The target was the nucleoid-associated protein BKH40_02755 from Helicobacter, possibly a single domain of it.

Target sequence: MFDPKILQNLMGSVQEQIQNYEDEAKNKVFSTKSGGGLVEVKMNGNGEVIDITIDDELLSDKSSLQVLLISAINEANKEVENLKKESAMSKLKDFNLFT

Starting binder sequence: SEELKEFVRELAAQARAALKKGNPVKVAMIFLFFMQILRELAKEGGDEEDYEYFKRSMIEEFKEIVKEIEDEEFREILRKLLEEVEES

This is the structural model for those sequences.
């Protein structure tokens, strides 16, 4: 007969590990640039935009600004998604080494 | 047991929610948690019926989750690991 206390302990441990990963992800900051650096977007590991820097040259050119913002944000999203994937793959590969 | 059935349901729901939110790390961690539970259920004094129920039920749930993974590399790794569990 399975001991429910062991199940509760395992669940608590996994919940803590998940929470720790999510807390660490917020502390990782990625920067992407477009237009040779005229636009810079900073995004954390949770996919939240935390800062945008725009060169004053663009403030009088709305269509260029829009294009460069879209480019930088989309690239930042790709980098965050790749990092999430690599982290997941790393955890699964570490498990496979122990089995 | 009814407690084990509810537990399987909760784990599967959490894995599906993580997949929908684009959180592959959480999907991987829940899969590793499933493996830890199997290890605990297999220990001396364990209920063989509970072990087989949990193993079969979680394999069925994760087979469906794997089909929904869009990233081919992540999907393949999980598929391979799931096959190894099924054959063990």
């Amino acid at each position: 007969m399975f001991d429910p206390k062991i199940l509760q302990n395992l669940m608590g441990s996994v919940q803590e590990q998940i929470q720790n990963y999510e807390d660490e992800a917020k502390n990782k900051v990625f920067s992407t640039k477009s237009g040779g650096g005229l636009v810079e977007v900073k995004m954390n590991g949770n996919g939240e935009v935390i800062d945008i820097t725009i060169d004053d040259e663009l403030l009088s050119d709305k269509s260029s600004l829009q294009v460069l913002l879209i480019s930088a944000i989309n690239e930042a999203n790709k980098e965050v998604e790749n990092l999430k994937k690599e982290s997941a793959m790393s955890k699964l590969k570490d498990f496979n080494l122990f089995t | 047991s009814e407690e084990l059935k509810e537990f399987v349901r909760e784990l599967a729901a959490q894995a599906r929610a993580a997949l929908k939110k684009g959180n592959p790390v959480k999907v991987a961690m829940i899969f590793l948690f499933f493996m830890q539970i199997l290890r605990e259920l297999a220990k001396e004094g364990g209920d063989e019926e509970d072990y087989e129920y949990f193993k079969r039920s979680m394999i069925e749930e994760f087979k469906e989750i794997v089909k929904e993974i869009e990233d081919e590399e992540f999907r393949e790794i999980l598929r391979k690991l799931l096959e190894e569990v099924e054959e063990s």

All structures and binding effects described here were model predictions, and experiments might show something different.

The first variant changed the binder's glycine 22 to serine, glutamate 40 to isoleucine and phenylalanine 74 to serine, and it scored far below the starting design. No reliable complex could be modelled. Originally, Gly22 had grazed the target's Glu81 and Lys84 from a loop, Glu40 had rested on target Ile6, and Phe74 in helix 4 had covered target Ala88 and Leu92. Putting a small polar group on that nonpolar surface was a plausible cause, although the swaps were not separated.

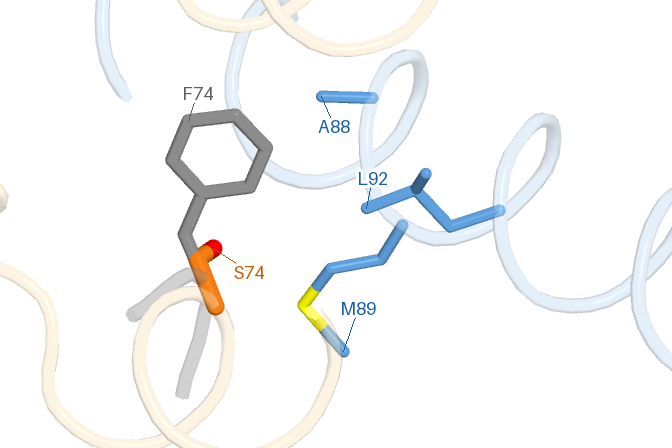
Phenylalanine 74 to serine near target Ala88, Met89 and Leu92, with the old side chain in gray, the new one in orange and target residues in blue. Dashes in these pictures mark polar contacts in a single prediction; some don't hold up in repeat predictions, and the text doesn't count them.

Swapping glutamate 83 to arginine in helix 4 left the score essentially unchanged. Neither side chain made lasting contact with the target, which probably explained why reversing the charge mattered so little. The starting design remained the parent sequence.

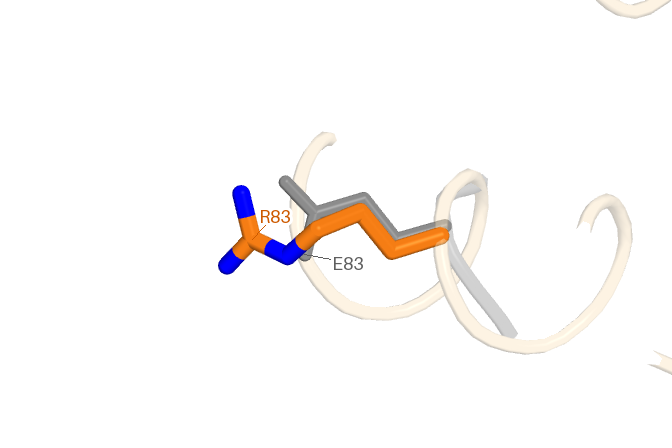
Glutamate 83 to arginine, with no target residue near enough to be drawn.

Glutamine 14 to methionine, combined with arginine 39 to asparagine, was predicted to boost binding. In helix 1, Gln14 had only brushed the target's Gln15, whereas the flexible, nonpolar methionine also reached lightly toward Met11, Val14 and Ile18. In helix 2, Asn39 gave up the arginine's contact with target Phe95. Elsewhere, binder Lys26 formed a salt bridge with target Glu22, and binder Met29 and Ile37 gained packing against target Tyr21 and Leu10, respectively. The benefit may have come from this broader fit, and neither swap could be credited alone. Both entered the parent sequence.

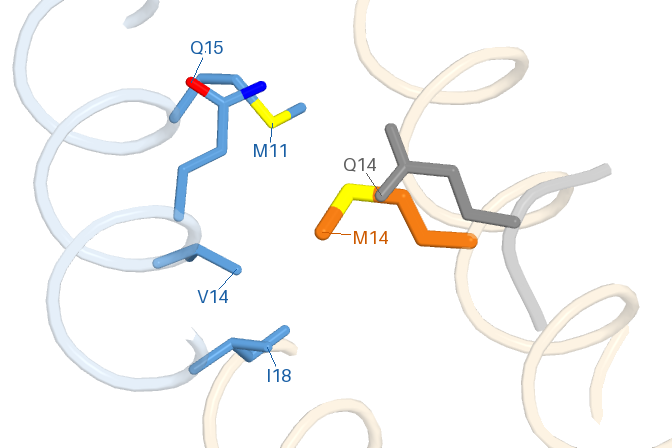
Glutamine 14 to methionine beside target Met11, Val14, Gln15 and Ile18.

The next variant, with phenylalanine 7 to alanine, methionine 35 to leucine and glutamate 44 to asparagine, was inferior by the score. Ala7 in helix 1 still met the target's Leu7 and Met11 but no longer reached Leu10. Leu35 preserved the contact with target Phe95, and position 44 stayed at the fringe near target Ile6. At the start of helix 2, binder Pro24 lost its hold on target Lys84 and Ala88, suggesting a shift in the pose that could not be traced to any single swap.

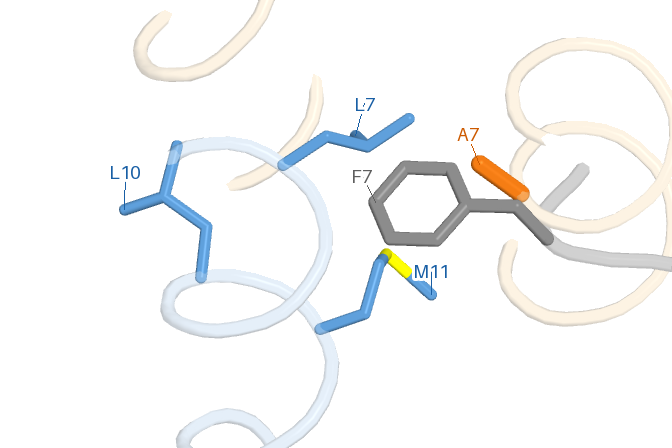
Phenylalanine 7 to alanine opposite target Leu7, Leu10 and Met11.

Changing glutamate 3 to asparagine, lysine 26 to arginine and phenylalanine 74 to lysine was predicted to diminish binding greatly, and it yielded no dependable pose. In the parent sequence, Glu3 lay against target Pro4, Lys26 contacted target Ile18 and Tyr21 while pairing with Glu22, and Phe74 covered target Ala88, Met89 and Leu92. Arginine retained the charge at position 26, but lysine introduced a charge into a hydrophobic contact. As in the first variant, suspicion fell on the loss of Phe74, without proof.

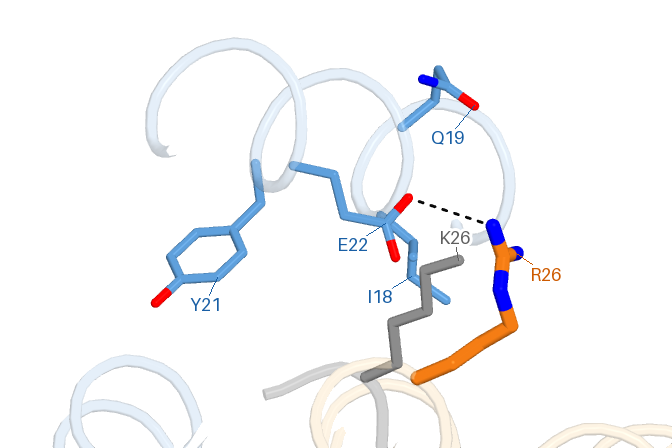
Lysine 26 to arginine near target Ile18, Gln19, Tyr21 and Glu22.

A lone swap in helix 4, glutamate 73 to tyrosine, scored far below the parent sequence. The glutamate had lain against target Met89, and the ring touched both Met89 and Lys85. However, binder Asp71 now sat close to the like-charged target Glu81, and binder Pro24 again separated from target Lys84 and Ala88. Replacing an acid near target Lys85 with a bulky neutral ring apparently displaced this end of the interface.

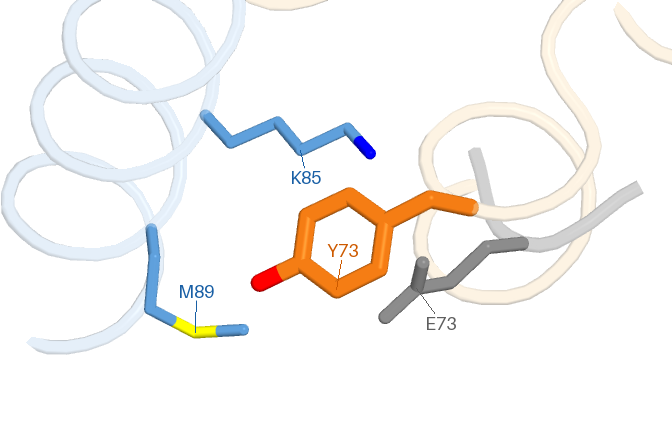
Glutamate 73 to tyrosine near target Lys85 and Met89, with the old binder laid onto the new pose.

Serine 1 to arginine, leucine 41 to phenylalanine and aspartate 47 to glutamate together had no clear effect on predicted binding. Arg1 lost a faint contact with target Met1, while Glu47, in a loop, remained barely within reach of it. Phe41 in helix 2 leaned on target Phe2 just as the leucine had, so either hydrophobic side chain seemed to serve. These swaps were not retained.

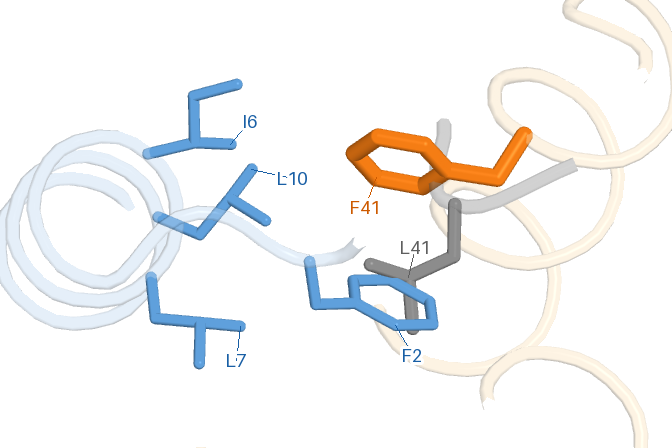
Leucine 41 to phenylalanine with target Phe2, Ile6, Leu7 and Leu10.

With phenylalanine 7 to tyrosine, the score again stayed about level. The ring kept target Leu7 and Met11 but lost Leu10, which binder Gln36 picked up. The added hydroxyl found no evident polar partner on this nonpolar face, and the parent sequence kept its phenylalanine.

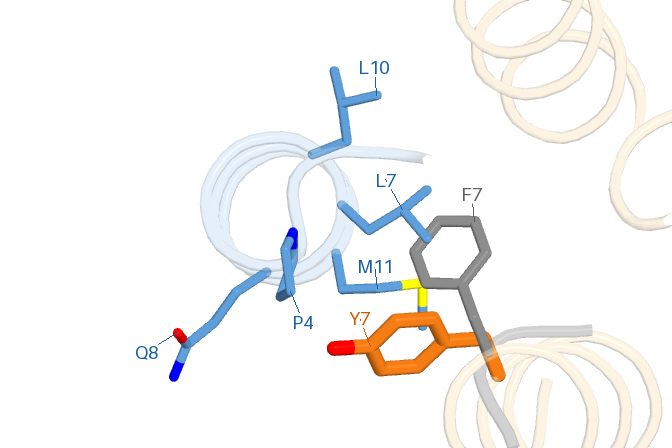
Phenylalanine 7 to tyrosine near target Pro4, Leu7, Gln8, Leu10 and Met11.

Asparagine 23 to glutamine, in the loop before helix 2, was neither superior nor inferior by the score. Lengthening the amide merely traded a glancing contact with target Tyr21 for one with Glu22, as might be expected at the rim of an interface.

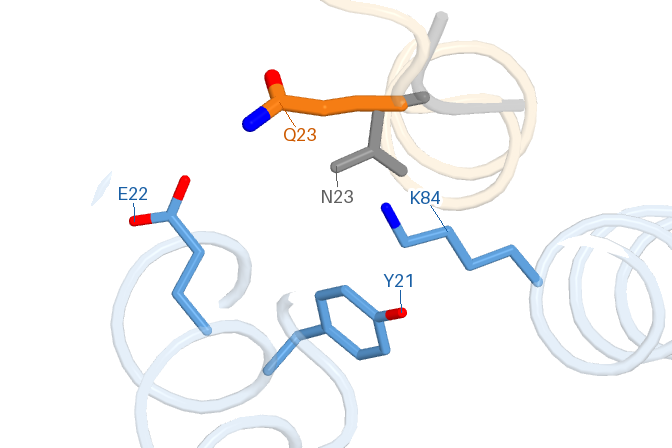
Asparagine 23 to glutamine beside target Tyr21, Glu22 and Lys84.

A variant carrying leucine 32 to valine, methionine 35 to glycine and arginine 56 to asparagine scored above the parent sequence. In helix 2, Leu32 had contacted the target's Lys91, Leu92 and Phe95, and the shorter valine met Leu92, Asp94 and Phe95. Met35 had pressed against target Phe95, whereas glycine only skirted residues 95 to 97. Position 56, in helix 3, stayed clear of the target.

Around these swaps, binder Phe31 gained packing with target Phe95, binder Leu38 reached target Leu97, and binder Asn39 formed a hydrogen bond to the backbone of target Asn96. The smaller side chains may have opened room for the target's hydrophobic C-terminal tail, offsetting some lost contacts in helix 4 and glycine's usual cost to a helix. Their individual contributions were unresolved, and all three swaps were carried forward.

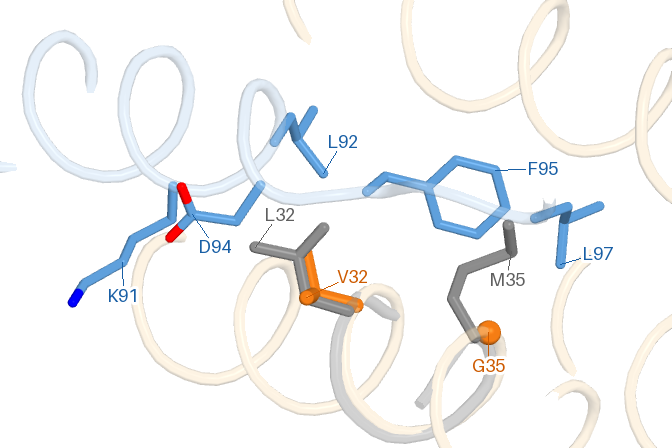
Leucine 32 to valine and methionine 35 to glycine with target Lys91, Leu92, Asp94, Phe95 and Leu97.

Proline 24 to aspartate, aspartate 47 to tryptophan and valine 85 to tryptophan gave a variant that was far inferior by the score. Pro24 had fitted against target Lys84 and Ala88, but the aspartate made no steady contact, despite the lysine's opposite charge. Trp47 lay more fully on target Met1 and Phe2 than the aspartate had. In helix 4, Trp85 kept target Phe95 but lost the valine's contact with Leu97, and binder Phe31 also parted from Phe95. Lost packing at position 24, crowding of the tail, or both could have been responsible.

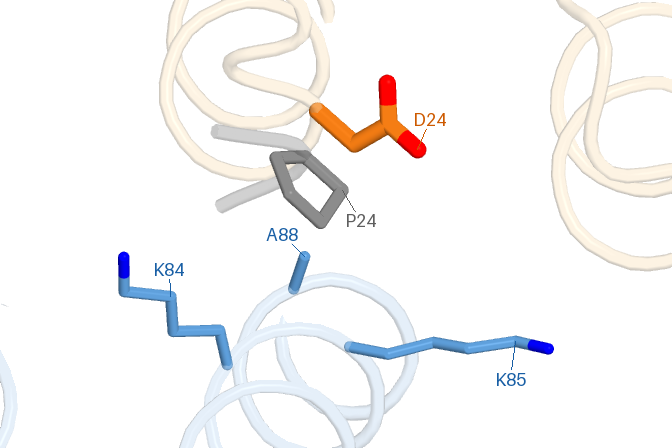
Proline 24 to aspartate near target Lys84, Lys85 and Ala88.

On its own, methionine 29 to asparagine was predicted to diminish binding. From helix 2, the methionine had spanned the target's Gln17, Ile18, Tyr21 and Lys91. Asparagine retained only Lys91, to which it formed a hydrogen bond, and binder Lys26 lost its salt bridge with target Glu22. The new bond evidently did not compensate for a long nonpolar side chain that linked two stretches of the target.

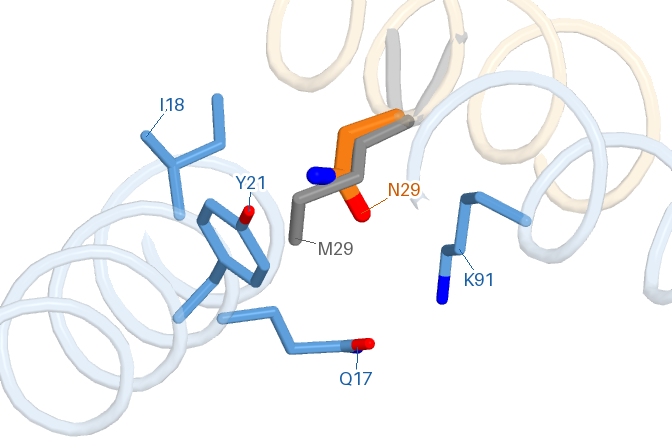
Methionine 29 to asparagine among target Gln17, Ile18, Tyr21 and Lys91.

The score hardly moved when glutamine 36 was changed to arginine. The glutamine, in helix 2, had no persistent partner, and the longer side chain just reached target Gln17, probably too tenuously to matter.

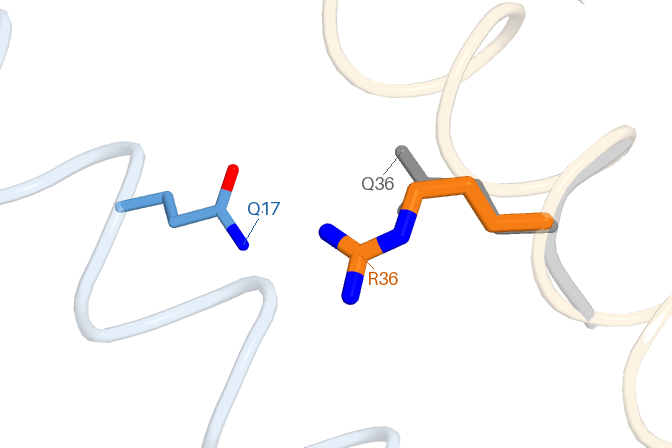
Glutamine 36 to arginine near target Gln17.

Methionine 14 to valine also scored on a par with the parent sequence. Methionine had by now settled against target Met11, while valine only brushed target Ile18. That particular methionine contact therefore appeared dispensable, although the parent sequence retained it.

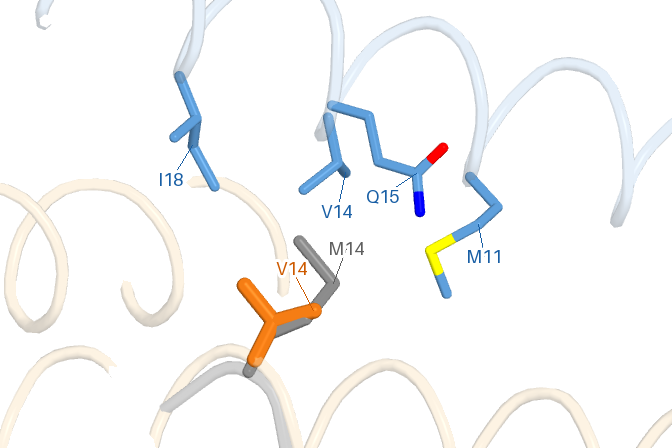
Methionine 14 to valine opposite target Met11, Val14, Gln15 and Ile18.

Near the end of helix 2, glutamate 44 to phenylalanine left predicted binding much as it was. The ring turned a marginal contact with target Ile6 into fuller packing, but extra hydrophobic surface at this edge seemed to bring little, and the swap was set aside.

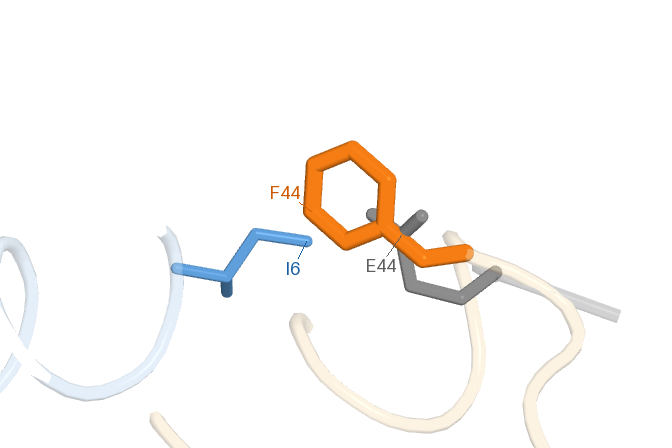
Glutamate 44 to phenylalanine beside target Ile6.

Phenylalanine 33 to asparagine, also in helix 2, was superior by the score. The ring had lain on target Leu10 and Val14. Asparagine kept Val14 and formed a hydrogen bond with target Gln17, while binder Glu40 took up contact with Leu10 and binder Met14 met target Val14. A small amide apparently suited this border between nonpolar and polar surface, perhaps because neighbouring residues could cover what the ring had vacated. The variant became the parent sequence.

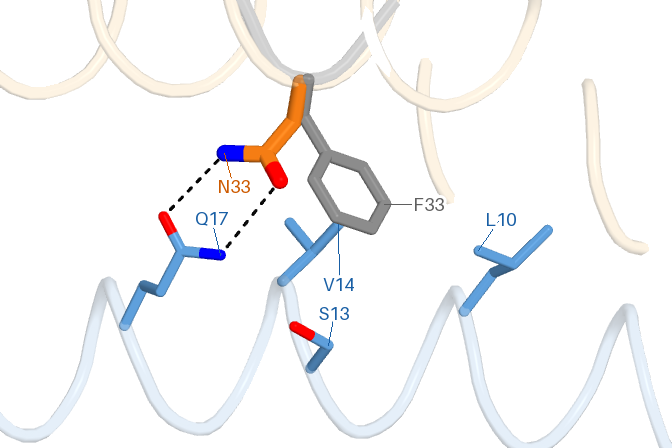
Phenylalanine 33 to asparagine with target Leu10, Ser13, Val14 and Gln17.

Phenylalanine 7 to alanine, this time with leucine 41 to isoleucine and leucine 81 to phenylalanine, scored about the same as the parent sequence. Ala7 again lost target Leu10 while keeping Leu7 and Met11. Ile41 still contacted target Phe2, and Phe81 in helix 4 preserved the leucine's contacts with target Leu92 and Phe95. The ring at position 7 was thus not essential in this setting, which cautioned against blaming its removal alone for the earlier decline.

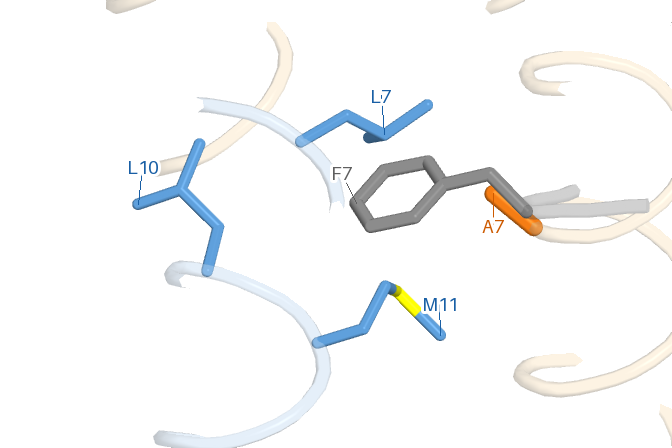
Phenylalanine 7 to alanine facing target Leu7, Leu10 and Met11.

The best design overall was the variant that introduced Asn33, which also carried Met14, Val32, Gly35, Asn39 and Asn56. It scored far above the starting design, and its interface was predicted with confidence.

Final binder sequence: SEELKEFVRELAAMARAALKKGNPVKVAMIFVNFGQILNELAKEGGDEEDYEYFKNSMIEEFKEIVKEIEDEEFREILRKLLEEVEES

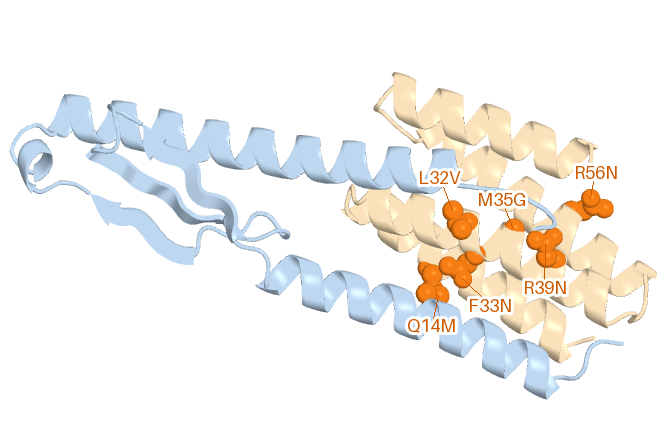
The whole final complex, with the target in pale blue, the binder in pale orange and side chains that differ from the start as orange spheres.

Overall, the predictions favored a binder that covered both of the target's contacted helices, with largely nonpolar packing and a few well-placed polar groups. On the C-terminal helix, binder Pro24 fitted against target Lys84 and Ala88, while binder Phe74, Ile77, Leu78 and Leu81 gathered around target Leu92. Binder Asp71 and Glu73 paired with target Lys85. On the N-terminal helix, the preferred arrangement was a long hydrophobic side chain at binder position 29, a small amide at 33 to bond with target Gln17, and Lys26 opposite target Glu22. The target's tail, from Phe95 to Phe98, was accommodated by small residues at binder positions 32 and 35, nonpolar ones at 31, 38 and 85, and Asn39, which finally bonded to the backbone of target Phe98.

Binder positions 7, 14 and 41 tolerated other hydrophobic residues, and swaps at 23, 36, 44 and 83 offered no predicted gain. The predictions argued most directly against tyrosine at position 73 and a short polar residue at 29. Less certainly, because the swaps came in combination, they also disfavored polar or charged residues at 74, aspartate at 24 and tryptophan at 85.